The target is a CARD domain-containing protein from Fundulus heteroclitus.

Target sequence: ITRVSADEQLREHRTKIIDGISEPVLKSLLDKLLEIEVLSDAEREEIEKEKTRGDKARVLVDMVRRKGNDASSDMIHLLTELDPFFSEHLGLM

Starting binder sequence: HYEDFEDILREVRRRLRRFVRRLRRRGIDPEDAYDFLRDILYYLYDEFDRLYYREYGDDEEYERYFYDYAIEEARELYYFFKRLLRAA

In silico complex, binder last:
């Protein structure tokens, strides 16, 4: 069991998540974070305004991390469900 | 168009089997295995995206359906790969 908090895990893996998350996984992750109310409609719209997948991912990661450890934990859990290859590579599983 | 998706999946599974046979012969670095798997997953996503766009255009409802399908198939490929490795 890791002792690193979820928001610190997002900080540690920030660049790899931004560079490596695929478009389908990013879109599904945004939908699911909205469903569980980690994101508001306005926050999703702000993320979607970005022109590139990487920029969308950057805004998402920074926004969720600033929301605290519970939100960060929700995002990590969702990411591991959506993309176990990527999550295993990052050490999140 | 359903058959086209199955053709893509069949090709991906064939590439995975060939890759696992090579791993068994040589003992491959885990990082090289991840790079190969990542390339296969991007191939899957690119082919699903290309097929979706040609068949359905920008219909947002169908786009979401196909992304969910692509993600589910990618997850199944992950478990398929893990089973192949354990059976070694």
């Amino acid at each position: 069991i890791t002792r690193v908090s979820a928001d610190e895990q997002l900080r540690e893996h920030r660049t790899k998540i931004i560079d490596g998350i695929s478009e389908p996984v990013l879109k599904s992750l945004l939908d699911k974070l909205l469903e569980i109310e980690v994101l508001s409609d306005a926050e999703r719209e702000e993320i979607e305004k970005e022109k590139t997948r990487g920029d969308k991912a950057r805004v998402l990661v920074d926004m969720v991390r600033r929301k605290g450890n519970d939100a960060s934990s929700d995002m990590i859990h969702l990411l591991t469900e959506l993309d176990p290859f990527f999550s295993e590579h990052l050490g999140l599983m | 168009h359903y058959e086209d998706f199955e053709d893509i999946l069949r090709e991906v599974r064939r590439r995975l089997r060939r890759f696992v046979r090579r791993l068994r012969r040589r003992g491959i670095d885990p990082e090289d295995a991840y790079d190969f798997l990542r390339d296969i997953l991007y191939y899957l996503y690119d082919e699903f995206d290309r097929l979706y766009y040609r068949e359905y255009g920008d219909d947002e409802e169908y786009e979401r359906y196909f992304y969910d399908y692509a993600i589910e198939e990618a997850r199944e490929l992950y478990y398929f790969f893990k089973r192949l490795l354990r059976a070694a």

Nothing here was measured: all structures and effects on binding are computed predictions.

## Round 1

What follows from changing the binder's leucine 37 to phenylalanine, tyrosine 79 to arginine and lysine 82 to arginine? The starting design has no reliable placement on the target, so their contacts are unknown.

Prediction: Expected affinity is essentially unchanged. The placement remains uncertain, and the starting design stays.

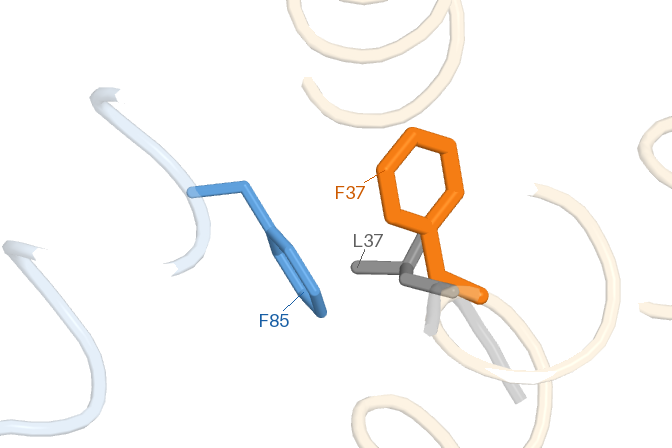
Leucine 37 to phenylalanine near target Phe85, with the old side chain gray, the new one orange and target residues blue. Each close-up shows one of several predicted models, with close polar atoms joined by dashes; a bond that most other predictions lack is treated as absent in the text.

## Round 2

Binder helix 3 has no established contacts. What if glutamate 63 goes to tryptophan, arginine 64 to leucine and aspartate 68 to threonine?

Prediction: Removing these three charges is expected to reduce affinity. No dependable pose explains why, and the mutations are dropped.

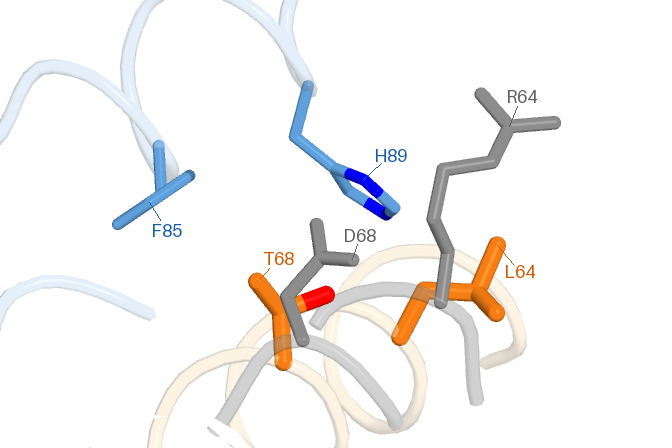
Arginine 64 to leucine and aspartate 68 to threonine near target Phe85 and His89, with the old binder overlaid on the new pose.

## Round 3

How does the binder fare with tyrosine 34 to histidine and tyrosine 45 to leucine, helix 2 positions without known partners?

Prediction: A predicted loss, so both tyrosines stay. The docking is too uncertain to suggest a cause.

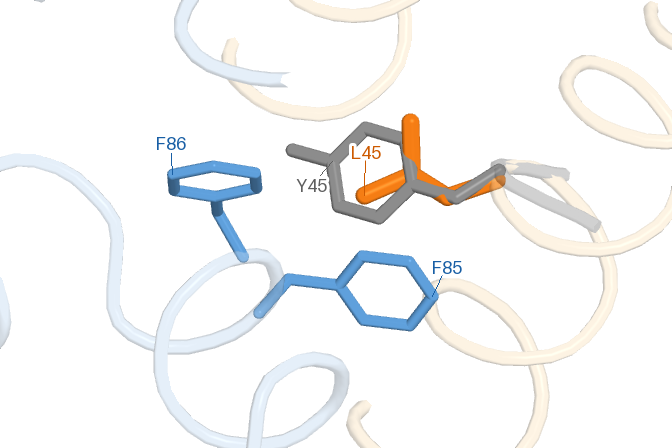
Tyrosine 45 to leucine near target Phe85 and Phe86, with the old binder overlaid on the new pose.

## Round 4

What about glutamate 31 to glutamine in binder helix 2 and isoleucine 71 to leucine in helix 3, neither with defined contacts?

Prediction: Though conservative, the pair is expected to reduce affinity and is discarded. No trustworthy interface emerges.

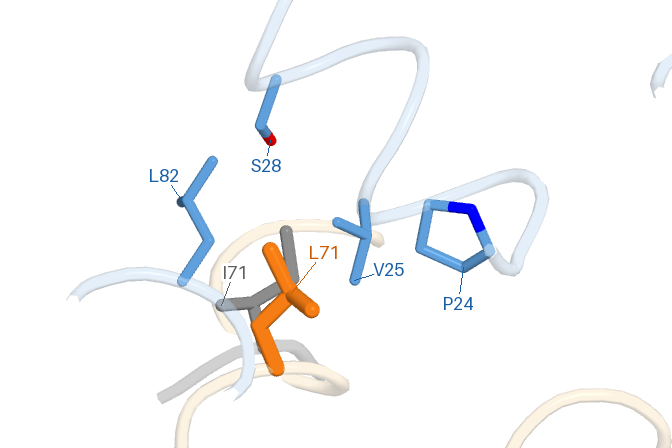
Isoleucine 71 to leucine near target Pro24, Val25, Ser28 and Leu82.

## Round 5

What happens with leucine 37 to phenylalanine and leucine 41 to phenylalanine in binder helix 2, plus alanine 74 to leucine in helix 3? Their partners are unknown.

Prediction: The added hydrophobic bulk brings a predicted loss and is not kept. The pose remains unresolved, as does the reason.

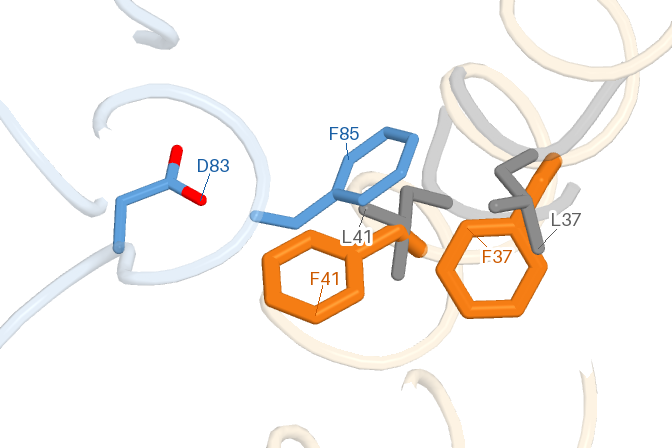
Leucine 41 to phenylalanine and leucine 37 to phenylalanine near target Asp83 and Phe85.

## Round 6

Arg38, in binder helix 2, has no assigned contacts. What does arginine 38 to tyrosine do?

Prediction: Trading this charge for a ring is expected to reduce affinity, with no reliable pose to show why. Arg38 stays.

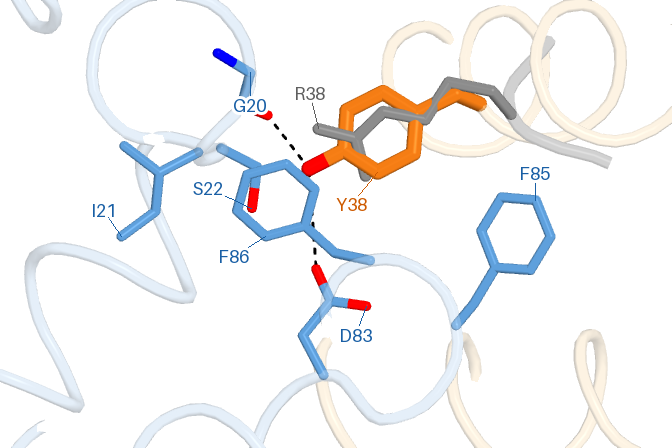
Arginine 38 to tyrosine near target Gly20, Ser22, Phe85 and Phe86.

## Round 7

And arginine 64 to phenylalanine, at a position in binder helix 3 with no known partner?

Prediction: Computed affinity holds about level and the placement is still uncertain. The starting design remains the best design so far.

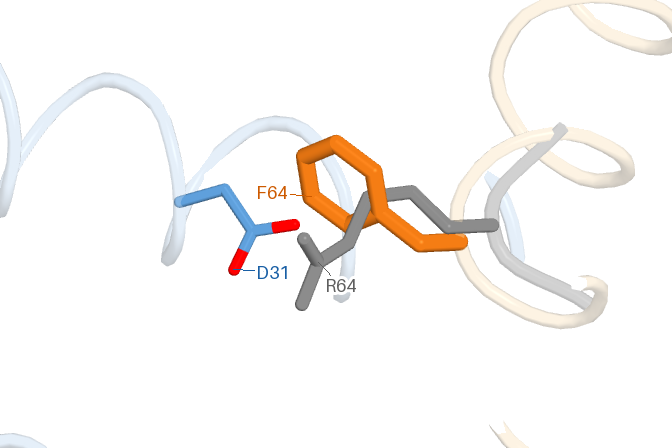
Arginine 64 to phenylalanine near target Asp31.

## Round 8

What comes of leucine 37 to phenylalanine in binder helix 2 with tyrosine 67 to arginine in helix 3, both without established contacts?

Prediction: A large predicted gain makes this the best design so far, now confidently docked. Phe37 rests against target Phe85. Arg67 lies along target Pro24 and Lys27, hydrogen-bonds to Ser28 and forms a salt bridge with Asp31. Phe37 gave no such pose in rounds 1 and 5, so arginine's reach and charge probably matter, though it was not tried alone.

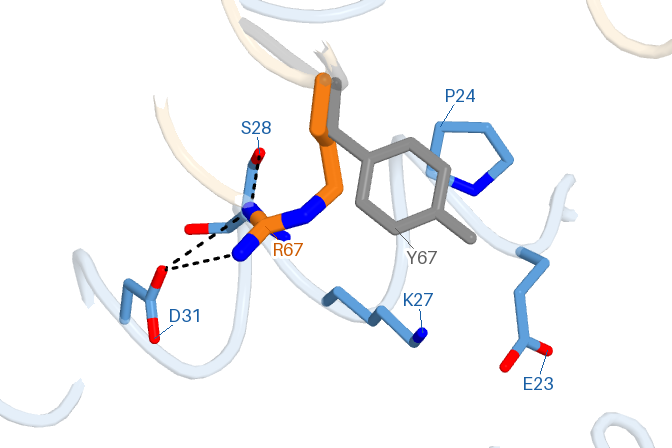
Tyrosine 67 to arginine near target Pro24, Lys27, Ser28 and Asp31.

## Round 9

Tyr78, in binder helix 3, contacts target Pro84 and Phe85 and hydrogen-bonds to Glu88. What is the effect of tyrosine 78 to tryptophan?

Prediction: The mutation is expected to enhance affinity and is carried forward. Trp78 keeps those interactions and also packs against target Glu88. Its larger ring likely covers more surface while still offering a hydrogen bond donor.

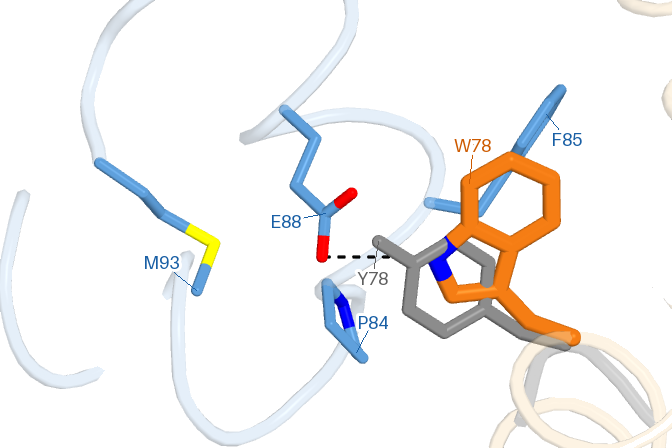
Tyrosine 78 to tryptophan near target Pro84, Phe85, Glu88 and Met93.

## Round 10

Binder Tyr34 touches target Phe85 and His89, Arg67 engages Pro24, Lys27, Ser28 and Asp31, and Ile71 meets Pro24, Val25 and Leu82. What follows from tyrosine 34 to leucine, arginine 67 to glutamate and isoleucine 71 to lysine?

Prediction: The predicted loss is large, and the set is rejected. The pose becomes unreliable. Glu67 may repel target Asp31, and Lys71 would bring charge to a nonpolar patch, but the effects cannot be separated.

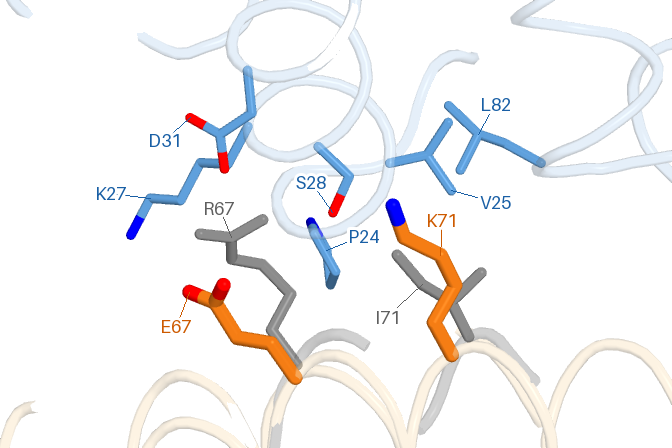
Isoleucine 71 to lysine and arginine 67 to glutamate, overlaid on the earlier pose near target Pro24, Val25, Asp31 and Leu82.

## Round 11

In binder helix 3, Arg64 pairs with target Asp31 and Glu35, Arg67 with Asp31, and Tyr79 touches Pro84. What about arginine 64 to alanine, arginine 67 to aspartate and tyrosine 79 to histidine?

Prediction: These are expected to reduce affinity sharply and are dropped. Ala64 and His79 make no lasting contact, and binder Asp68 loses its hydrogen bond to target Ser28. Asp67 touches target Pro24 and pairs with Lys27, which apparently cannot replace the salt bridges to the acidic patch.

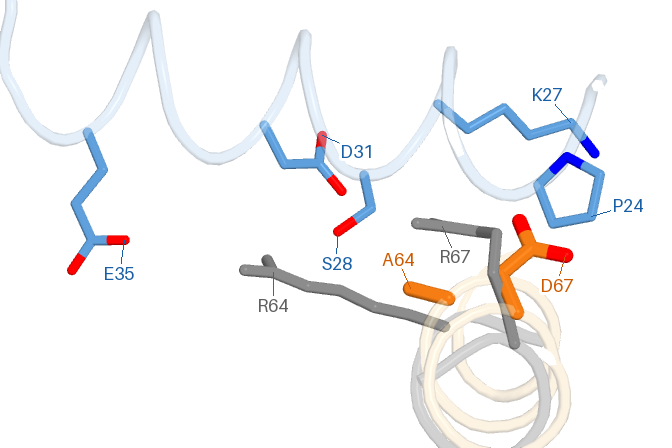
Arginine 67 to aspartate and arginine 64 to alanine near target Lys27, Asp31 and Glu35.

## Round 12

Binder Phe37 contacts target Phe85, while Arg75 touches Pro84 and hydrogen-bonds to the Glu81 backbone. How do phenylalanine 37 to methionine and arginine 75 to glutamine fare?

Prediction: Expected affinity hardly moves, so the round 9 design stays. Both replacements keep those contacts, and Gln75 also bonds to the target's Leu82 backbone. Binder Tyr42 gains contacts with target Gly20 and Ser22, perhaps offsetting those lost between binder Asp68 and target Ser28 and between binder Trp78 and target Glu88.

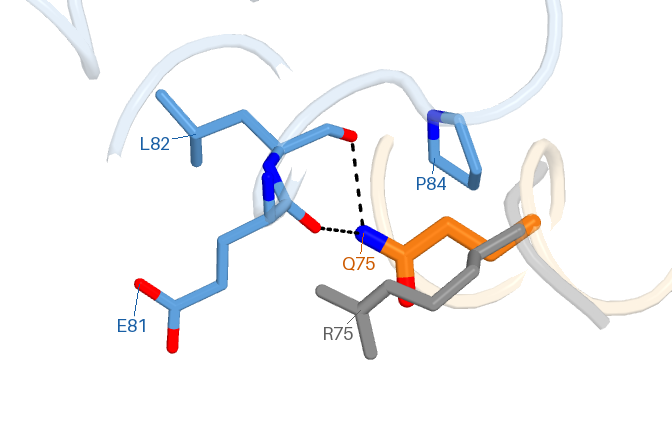
Arginine 75 to glutamine near target Glu81, Leu82 and Pro84.

## Round 13

Binder Ile71 sits against target Pro24, Val25 and Leu82, and Trp78 against Pro84, Phe85 and Glu88. What happens with isoleucine 71 to phenylalanine and tryptophan 78 to tyrosine?

Prediction: A large predicted loss rules the pair out, and the docking turns uncertain. The round 8 design docked with Tyr78 and differs only at position 71, which implicates Phe71. Its ring is probably too bulky here.

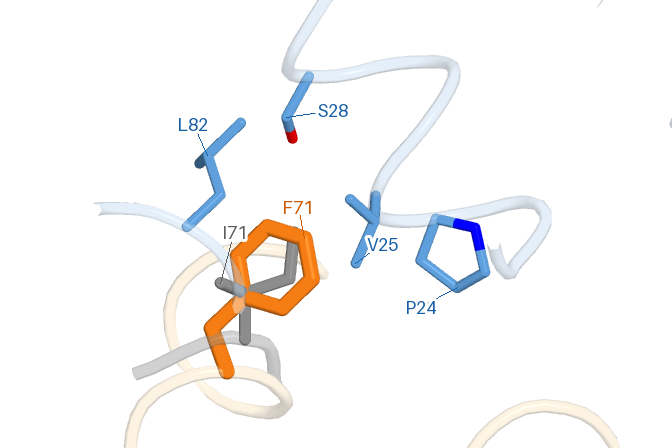
Isoleucine 71 to phenylalanine near target Pro24, Val25, Ser28 and Leu82.

## Round 14

Binder Phe37 and Arg38 both touch target Phe85, and Arg75 meets Glu81 and Pro84. What results from phenylalanine 37 to tryptophan, arginine 38 to histidine and arginine 75 to histidine?

Prediction: The trio is expected to reduce affinity greatly and is discarded. Trp37 still contacts target Phe85, but His38 only grazes Gly20. His75 keeps target Pro84 and shifts its backbone bond to Leu82. Binder Tyr42 gains contacts, while Asp68 and Trp78 lose their hydrogen bonds to the target. Round 12 tolerated similar shifts, so poorer packing around target Phe85 may be the difference.

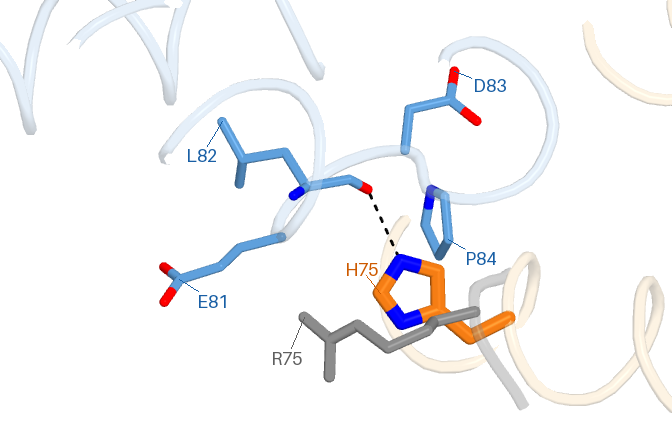
Arginine 75 to histidine near target Glu81, Leu82 and Pro84.

## Round 15

Binder Glu63 pairs with target Lys27, and Ile71 contacts Pro24, Val25 and Leu82. What do glutamate 63 to aspartate and isoleucine 71 to threonine do?

Prediction: The result is a large predicted loss, and neither is kept. Asp63 loses the salt bridge, Thr71 retains only target Pro24 and Val25, and binder Arg67 no longer bonds to target Ser28. Both replacements are likely too short.

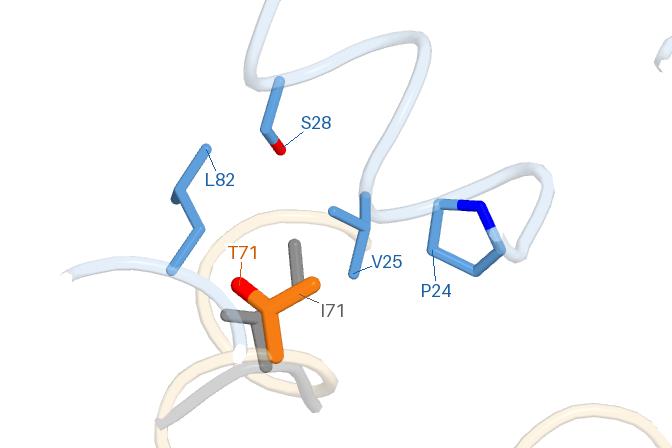
Isoleucine 71 to threonine near target Pro24, Val25, Ser28 and Leu82.

## Round 16

Binder Phe19 (helix 1) and Tyr53 (helix 2) have no lasting target contacts, while Tyr79 touches target Pro84. What about phenylalanine 19 to tyrosine, tyrosine 53 to arginine and tyrosine 79 to arginine?

Prediction: A predicted gain, and all three are kept. None of the new residues consistently touches the target, and binder Asp68 loses its bond to target Ser28, so the contacts do not explain the improvement.

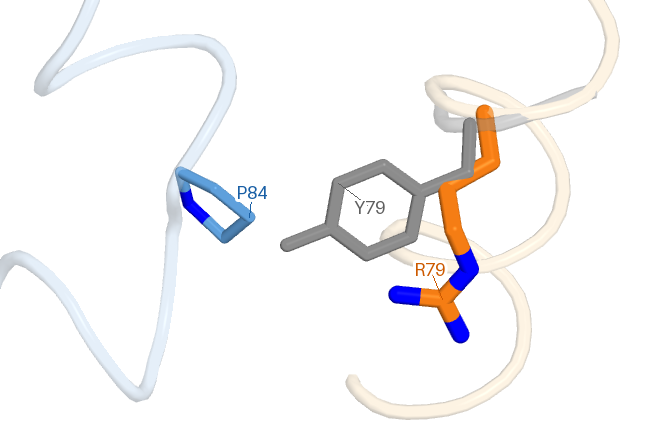
Tyrosine 79 to arginine near target Pro84.

## What the target wants

The best design overall combines the mutations of rounds 8, 9 and 16, for a large predicted gain over the start.

Final binder sequence: HYEDFEDILREVRRRLRRYVRRLRRRGIDPEDAYDFFRDILYYLYDEFDRLYRREYGDDEEYERYFRDYAIEEARELWRFFKRLLRAA

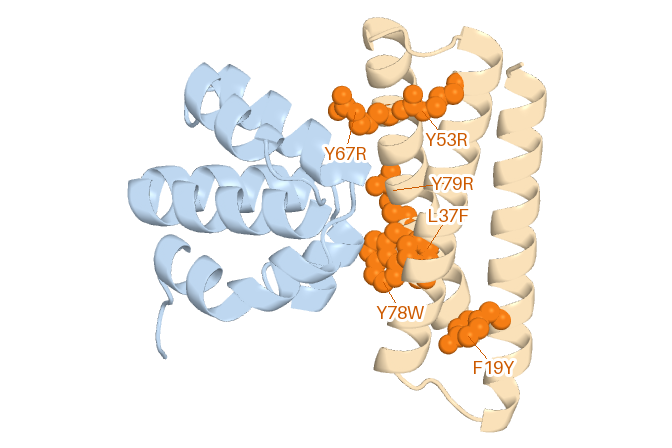
The final complex, with the target pale blue, the binder pale orange and side chains that differ from the start as orange spheres.

The predictions favor surrounding target Phe85 with binder Tyr34, Phe37, Arg38, Leu41 and Trp78. Position 37 appears to accept methionine too, while position 78 prefers tryptophan to tyrosine. Nearby, binder Arg75 covers target Pro84, and binder Lys82 pairs with target Glu88.

They also favor a medium-sized hydrophobic residue, isoleucine, at binder position 71 against target Pro24, Val25 and Leu82, with binder Tyr45 covering target Ser22 and Pro24. Long charged side chains complete the interface: binder Arg64 and Arg67 for target Asp31, and binder Glu63 for target Lys27.

Judging mostly from combined mutations, the predictions disfavor acids at binder position 67, shortening at 63, replacing Arg38, and charged, aromatic or small polar residues at 71.